The target is a GIY-YIG domain-containing protein.

Target sequence: MTYYVYILQCKDRSLYTGSTNDYKRRFLEHTEGEGAKYTRAKGAQKIVHVEEFATRNEALKRESKIKSLTRKKKLLVIKNAKSI

Starting minibinder sequence: GPVAALKIIARALEELLAEAKSRKERRRVKRAGRWHVRNAEELIKDYEDIPEYAEELKEYRKVVRAMKRALRQ

Here is the predicted structure of the unmutated complex.
């Protein structure tokens, strides 16, 4: 099972980090139910970065690492894909 | 990066369209797909004047075109 860690950029340029093992559900989420309300409130959300992991533990570790980064360092992750 | 992210979104669109069993489910998938294309087109506009991203945007546009083709089915 593949786990995904992703970064979203909202219209206000804020960056959100999340993870999922179900990218199809994530694909539908913004146009349905409570996800649609959140999407409209935050404006358009663009997926600007993704990393794939074989295990949940690897994905959770990476998600936590990215969440702890400053905005500037998150932007480096998005741009270079090789940032620590 | 953005190209890898959009490729995952495009794969989801294509797979969900292939899996849809009703007109209602197909409309649901297409609505979500159009939303993702709109967001991708906004990203292109944000970066299209920045030379450092020209090659990445070329690939990104290819993915957007494939998504649009899938939506026209």

All structures and binding outcomes described here are computed predictions, not laboratory measurements.

## Step 1: Positions 12 and 19

What does Ala12→Glu + Glu19→Asp do in the binder's first helix? It is predicted to weaken binding, so the starting design remains the template, the best design so far. There, Ala12 nestles against target Tyr23, Lys24 and Phe27, and Glu19 forms a salt bridge with target Lys24. The variant cannot be placed reliably, but a charged group may fit poorly in alanine's snug site.

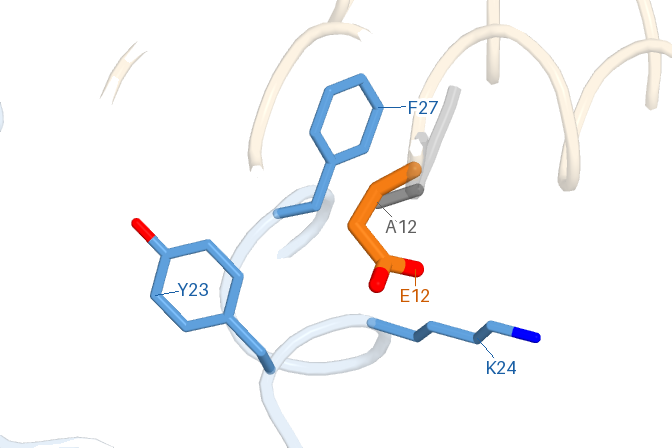
Ala12→Glu beside target Tyr23, Lys24 and Phe27, with the old side chain gray, the new one orange and target residues blue. Here and below, any dashes link polar atoms that lie close in one sampled model; the text follows the consensus of the predictions, so the two can differ.

## Step 2: Positions 28 and 33

How does the second helix take Arg28→Phe + Gly33→Tyr? The pair scores below the template and is dropped. Phenylalanine cannot reproduce Arg28's salt bridge to target Glu32, and tyrosine adds bulk where Gly33 only grazes target Phe27. Either could matter, as the variant's position on the target is uncertain.

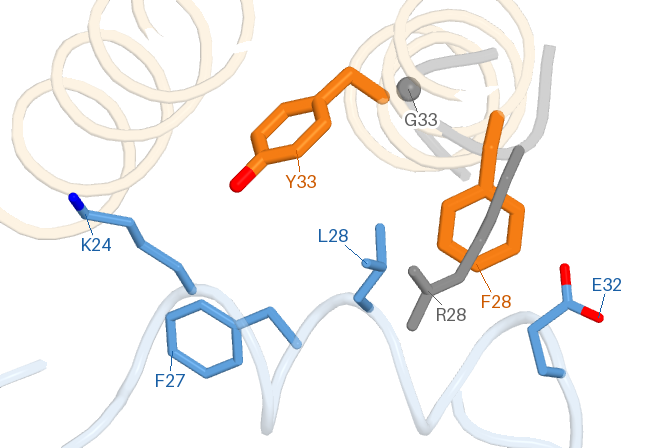
Arg28→Phe + Gly33→Tyr with target Lys24, Phe27, Leu28 and Glu32.

## Step 3: Positions 4 and 36

What follows from Ala4→Met + His36→Phe? The variant comes out behind in the prediction, and the template stays. Ala4, in the first helix, hardly reaches target Val50. His36, in the second, lies against target Phe27 and hydrogen-bonds to its backbone. Phenylalanine's ring cannot make that bond, a plausible cost, though there is no dependable model of the new complex.

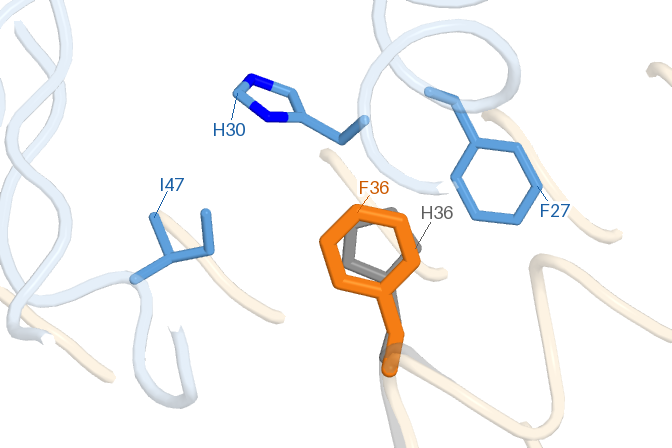
His36→Phe near target Phe27, His30 and Ile47.

## Step 4: Positions 2 and 35

How does Pro2→Ile + Trp35→Tyr fare? It scores far above the template and replaces it. At the start of the first helix, Ile2 keeps proline's contact with target Val48 and adds a backbone-to-backbone hydrogen bond to it. Proline lacks an amide hydrogen to donate, which may explain the difference.

In the second helix, Tyr35 retains tryptophan's contacts with target His30 and Thr31 but gives up Thr39 and Gln45. Binder Arg11 also settles against target Tyr23. Because the mutations arrive together, neither can claim the gain alone.

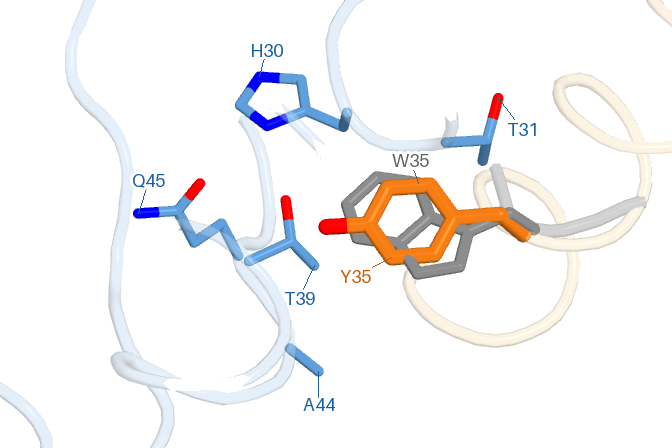
Trp35→Tyr among target His30, Thr31, Thr39 and Gln45.

## Step 5: Positions 4 and 19

What happens when Ala4→Trp + Glu19→Tyr puts aromatic rings on the first helix? Predicted binding is much weaker, and neither is kept. Trp4 makes fuller contact with target Val50, but Tyr19 loses the salt bridge to target Lys24 and finds no lasting partner. Binder Arg11 also leaves target Tyr23. Extra contact in one place does not ensure a better design.

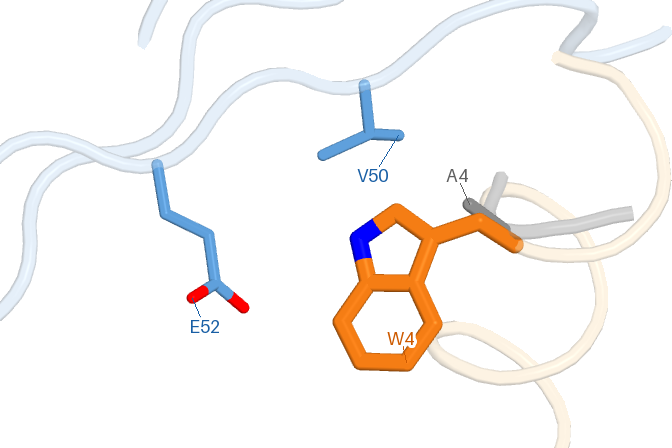
Ala4→Trp beside target Val50 and Glu52.

## Step 6: Positions 2 and 32

Where does Ile2→Lys + Ala32→Asn land? It scores below the template, which stays. Lys2 preserves the backbone bond and contact with target Val48. In the second helix, Asn32 still meets target Phe27 and Leu28 and adds a hydrogen bond to Thr31. Binder Arg11 switches from target Tyr23 to Tyr4. These contacts show no obvious cause, though polar groups may pay a price for shedding water beside nonpolar residues.

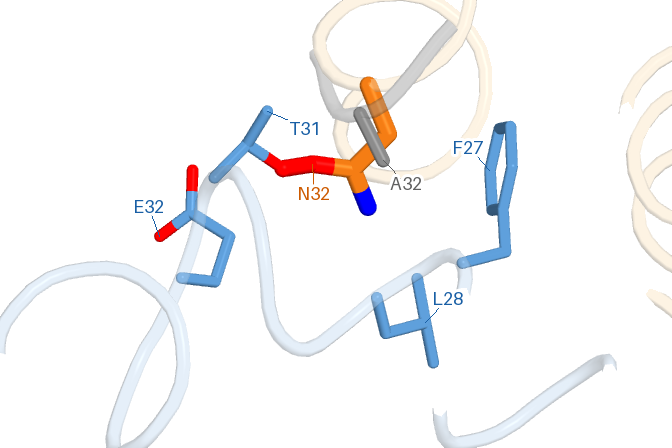
Ala32→Asn with target Phe27, Leu28, Thr31 and Glu32.

## Step 7: Positions 9 and 42

What is the effect of Ile9→Val + Glu42→Phe? Predicted binding is about the same, so the template is unchanged. The shorter Val9 reaches target Phe27 but no longer Ile47. Phe42 exchanges a salt bridge to target Lys46 for contact with Ala44. Binder Asp46 now pairs with that lysine, perhaps making up for the loss.

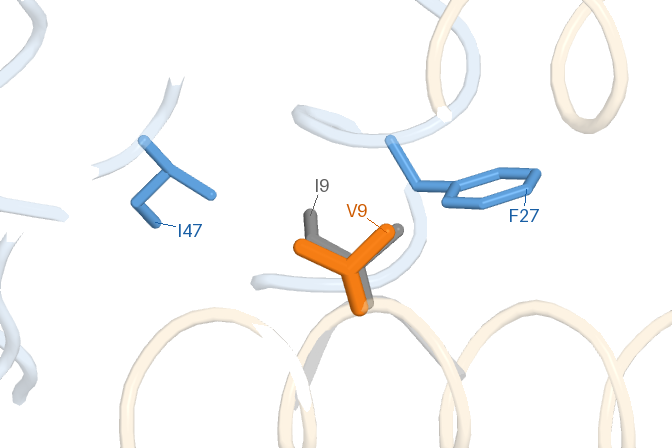
Ile9→Val beside target Phe27 and Ile47.

## Step 8: Positions 12 and 53

How does the design respond to Ala12→Ile + Tyr53→Gly? It comes out far behind in the prediction, and both mutations are discarded. Ile12 touches the same target residues as alanine, but nearby contacts shift: binder Ala5 loses target Ile47, and binder Glu15 loses its hydrogen bond to target Tyr23. The extra bulk may displace the first helix. In the third helix, Gly53 gives up tyrosine's contact with target Lys79, another possible cost.

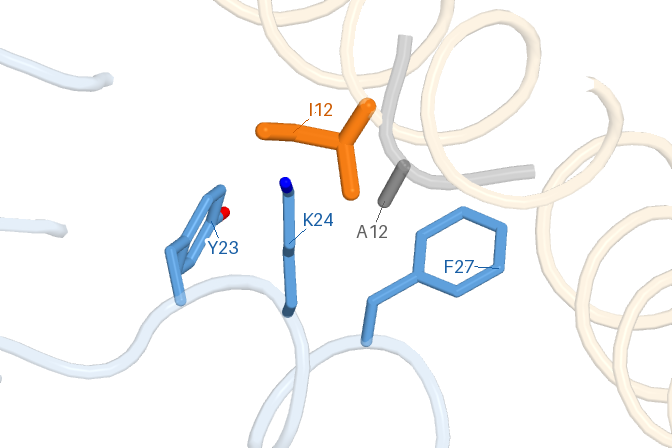
Ala12→Ile with target Tyr23, Lys24 and Phe27.

## Step 9: Positions 8 and 43

What comes of Ile8→Met + Leu43→Tyr? The pair is predicted to weaken binding greatly and is set aside. Flexible Met8 keeps target Tyr23 and Val50 and also reaches Tyr4. In the second helix, Leu43 rests against target Lys46, whereas Tyr43 has no stable contact. Leucine may suit the lysine's hydrocarbon stem better, although the two mutations' effects are not separated.

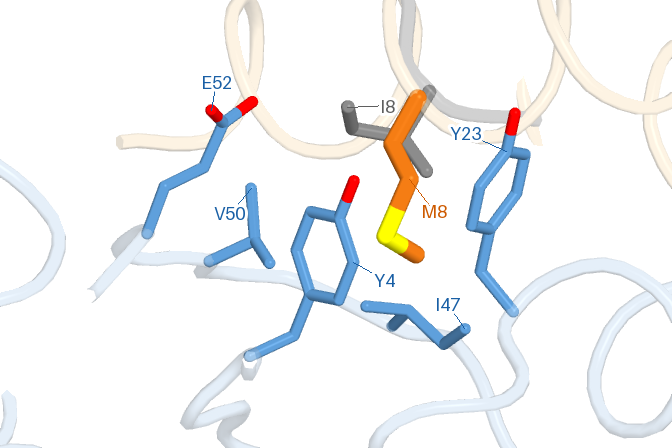
Ile8→Met among target Tyr4, Tyr23 and Val50.

## Step 10: Positions 19 and 35

What do the conservative swaps Glu19→Asp + Tyr35→Phe do? Predicted binding is weaker, and the template holds. Aspartate keeps the charge but appears too short to bridge to target Lys24, which it only brushes. Phe35 lacks the hydroxyl, yet keeps target His30 and Thr31 and adds Thr39. The missing salt bridge is the more visible loss, though not a proven cause.

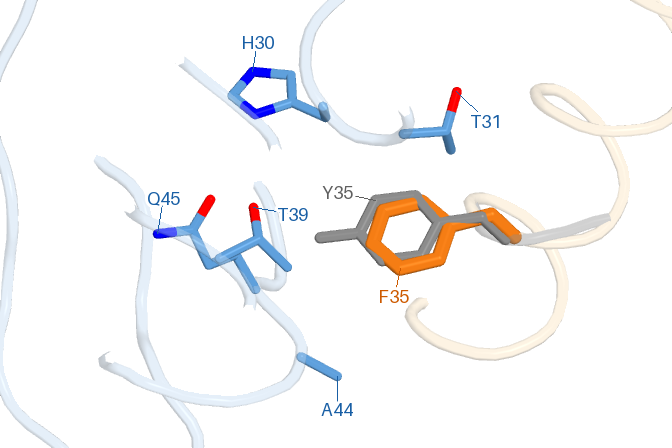
Tyr35→Phe near target His30, Thr31 and Thr39.

## Step 11: Positions 4 and 39

How does Ala4→Met + Asn39→Gln compare? It scores about level with the template and is not adopted. Met4, like alanine, scarcely meets target Val50. The longer Gln39 trades a hydrogen bond to the backbone of target Gln45 for contact with Ala44. Since methionine is tolerated here, His36→Phe becomes the likelier source of the setback in step 3.

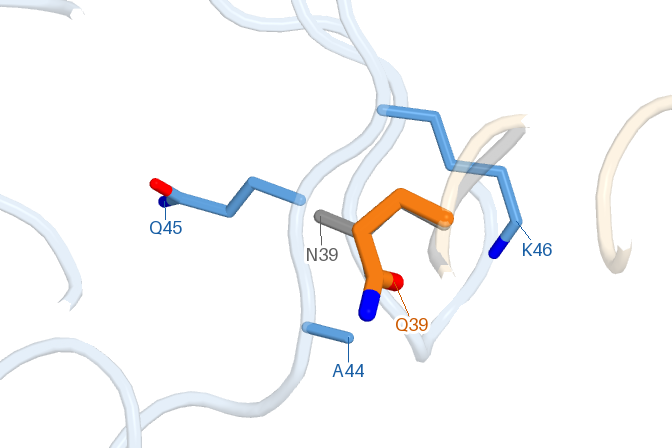
Asn39→Gln beside target Ala44, Gln45 and Lys46.

## Step 12: Positions 13 and 46

What does Leu13→Tyr + Asp46→Leu bring? The variant scores far below the template and is dropped. In the template, binder Leu13 leans on target Phe27, while binder Asp46 sits just within reach of target Gln9 and Lys46. No trustworthy arrangement emerges for the variant. Tyrosine might crowd the hydrophobic center, and leucine might suit its polar surroundings poorly.

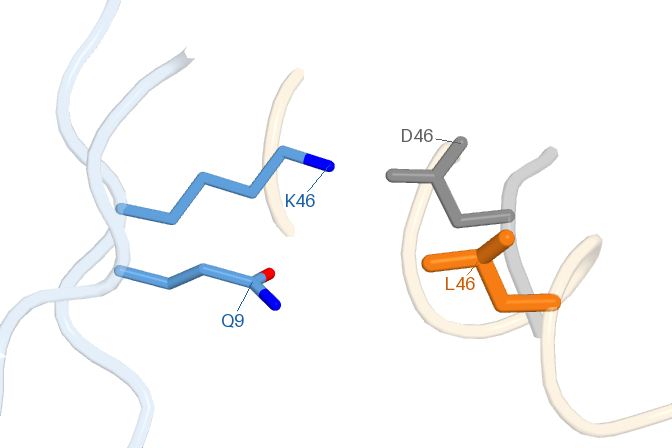
Asp46→Leu near target Gln9 and Lys46.

## Step 13: Positions 12 and 36

Which way does Ala12→Val + His36→Asn move the design? It is predicted to weaken binding, so the template stays. Val12 keeps target Lys24 and Phe27 but loses Tyr23, as do binder Arg11 and Glu15. Asn36 still touches target Phe27, without histidine's bond to its backbone. Glutamate, isoleucine and valine at position 12 have all fallen behind, suggesting limited room, though each came with another mutation.

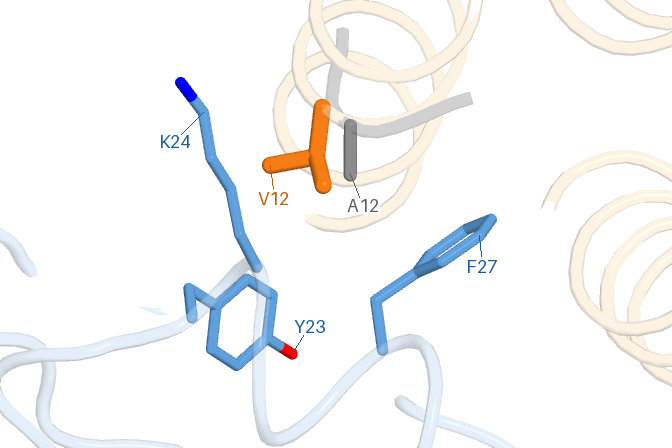
Ala12→Val with target Tyr23, Lys24 and Phe27.

## Step 14: Positions 46 and 56

What happens when Asp46→Glu + Glu56→Asp lengthens one acid and shortens another? The pair is predicted to strengthen binding, and this variant becomes the template. Late in the second helix, Glu46 turns a marginal contact into a hydrogen bond with target Gln9 and a salt bridge with target Arg13. In the third helix, Asp56 preserves the salt bridge to target Lys79. Glutamate's longer reach is a plausible explanation, but it is not tested alone.

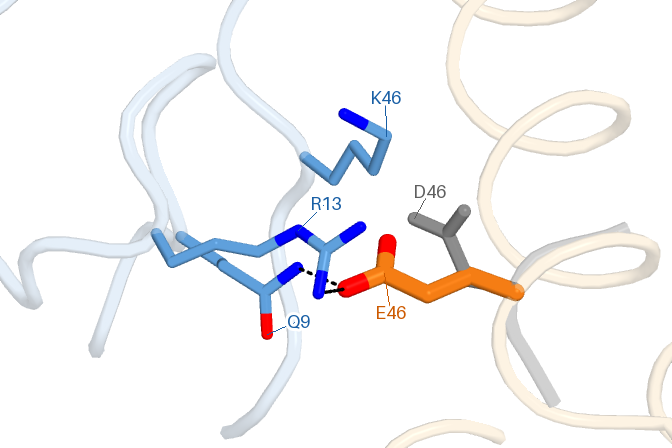
Asp46→Glu among target Gln9, Arg13 and Lys46.

## Step 15: Positions 8 and 9

How do the neighboring mutations Ile8→Leu + Ile9→Gln turn out? They come out ahead in the prediction, and both enter the template. Leu8 keeps target Tyr23 and exchanges Val50 for Tyr4. Binder Gln9 covers target Phe27 and Ile47 as isoleucine did, presumably using its methylene groups. Binder Glu46 loses its salt bridge to target Arg13, so the contacts do not readily explain the gain.

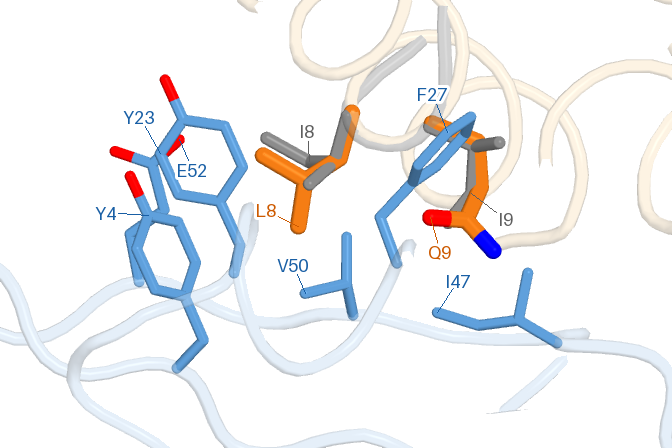
Ile8→Leu + Ile9→Gln with target Tyr4, Tyr23, Phe27, Ile47 and Val50.

## Step 16: Positions 5 and 16

What results from Ala5→Arg + Leu16→Asn in the first helix? Predicted binding is far weaker, and the template is retained. Ala5 fits against the target strand from Ile47 to Val50, and Leu16 covers target Lys24, Phe27 and Leu28. The variant's placement is unresolved, but arginine may be too large for the first site and asparagine too polar for the second.

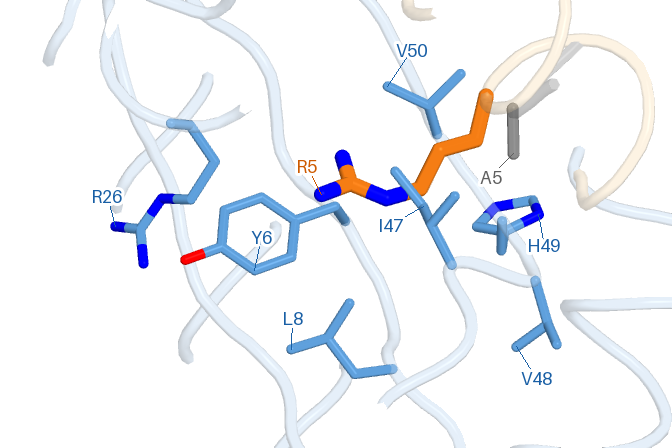
Ala5→Arg, with the variant overlaid on the template's pose, near target Ile47, Val48, His49 and Val50.

## Step 17: Positions 2 and 35

What if Ile2→Pro + Tyr35→Trp restores two starting residues? The variant scores below the template and is not kept. Pro2 touches target Val48 and Ile78 but loses the backbone bond to Val48. Trp35 contacts target Gln45 without the hydrogen bond that Tyr35 now makes to its backbone. Binder Asp56 also loses its bridge to target Lys79. The result agrees with step 4, again without separating the two positions.

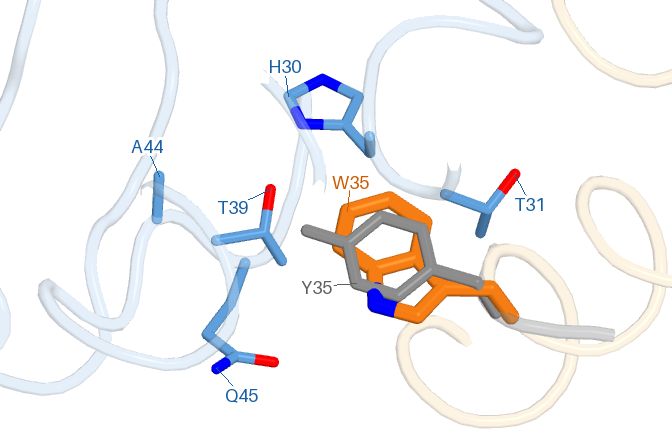
Tyr35→Trp beside target His30, Thr31, Thr39 and Gln45.

## Step 18: Positions 35 and 39

And how does Tyr35→Trp + Asn39→Glu do? It roughly ties in the prediction, leaving the template in place. Trp35 keeps target His30, Thr31 and Thr39, while Glu39 moves to target Ala44. Neither bonds to the backbone of target Gln45 any longer, though binder Glu46 regains its bridge to target Arg13. Tolerance of tryptophan here suggests that position 2 matters more in steps 4 and 17.

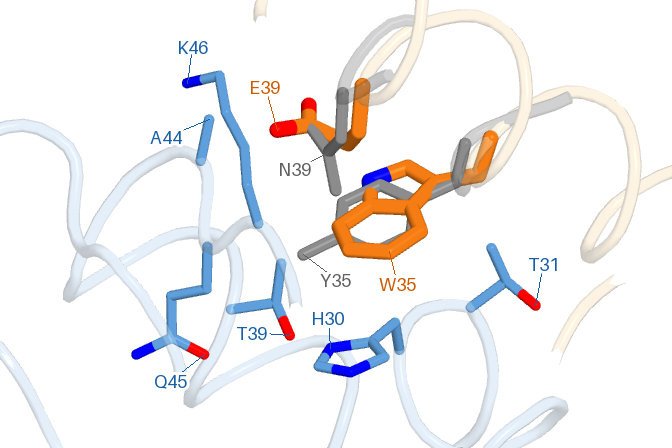
Tyr35→Trp + Asn39→Glu with target His30, Thr31, Thr39, Ala44, Gln45 and Lys46.

## Step 19: Positions 19 and 35

Where does Glu19→Tyr + Tyr35→Ser leave the design? Predicted binding is essentially unchanged, and the template stays. Tyr19 again forfeits the salt bridge to target Lys24. Ser35 gives up the ring's contacts but hydrogen-bonds to target His30, which binder His36 and Asn39 now also engage, possibly in compensation. Tyr19 can evidently be tolerated, so Trp4 may have contributed to the large drop in step 5.

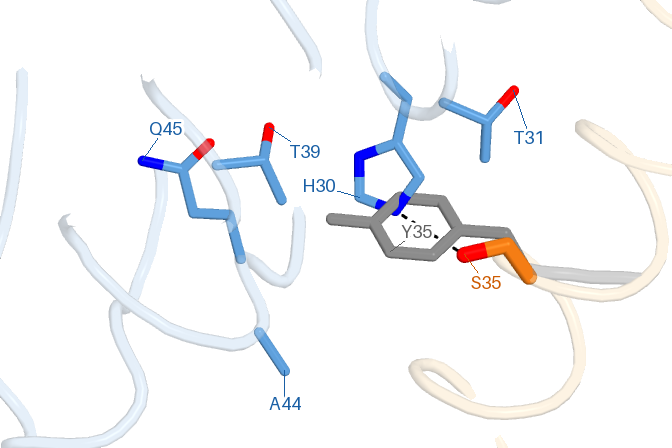
Tyr35→Ser near target His30, Thr31, Thr39 and Gln45.

## The resulting design

The best design is the template from step 15, which comes out far ahead of the start in the prediction. It carries Pro2→Ile + Ile8→Leu + Ile9→Gln + Trp35→Tyr + Asp46→Glu + Glu56→Asp, and its interface is modelled with confidence.

Final sequence: GIVAALKLQARALEELLAEAKSRKERRRVKRAGRYHVRNAEELIKEYEDIPEYAEDLKEYRKVVRAMKRALRQ

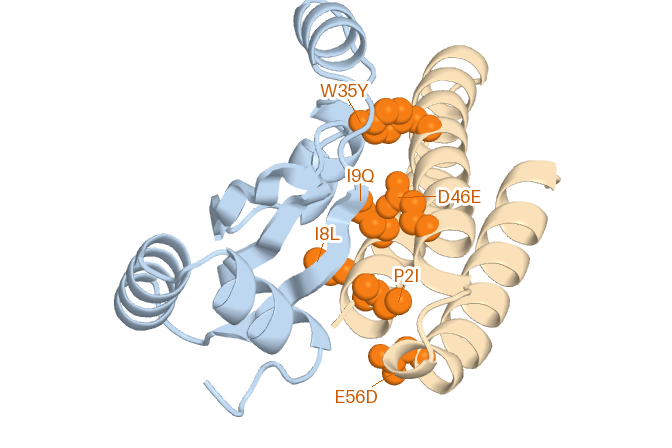
The whole final complex, with the target pale blue, the binder pale orange and side chains that differ from the start as orange spheres.

## What this target wants

The predictions favor a close fit around target Phe27, supplied by binder Gln9, Ala12, Leu13, Leu16, Ala32 and His36. As all mutations came in pairs, individual preferences are inferences: small side chains at binder positions 5 and 12, leucine at 13 and 16, and a histidine at 36 that can bond to the target backbone. Leu8 with Gln9 is favored over two isoleucines. Position 2 appears to want a hydrophobic residue with a backbone NH available to target Val48.

Around this center, the predictions favor acids at binder positions 15, 42, 46 and 56 facing target Lys24, Lys46 and Lys79, with binder Leu43 and Tyr53 resting against the latter two and binder Arg28 opposite target Glu32. Binder positions 35 and 39 accept more variety, and Glu19 is replaceable in at least one pairing.

The predictions argue against proline at binder position 2, added bulk at 5, 12, 13, 33 or 43, and polar replacements at 16 or 32. They also caution against choosing a larger side chain simply because it touches more of the target.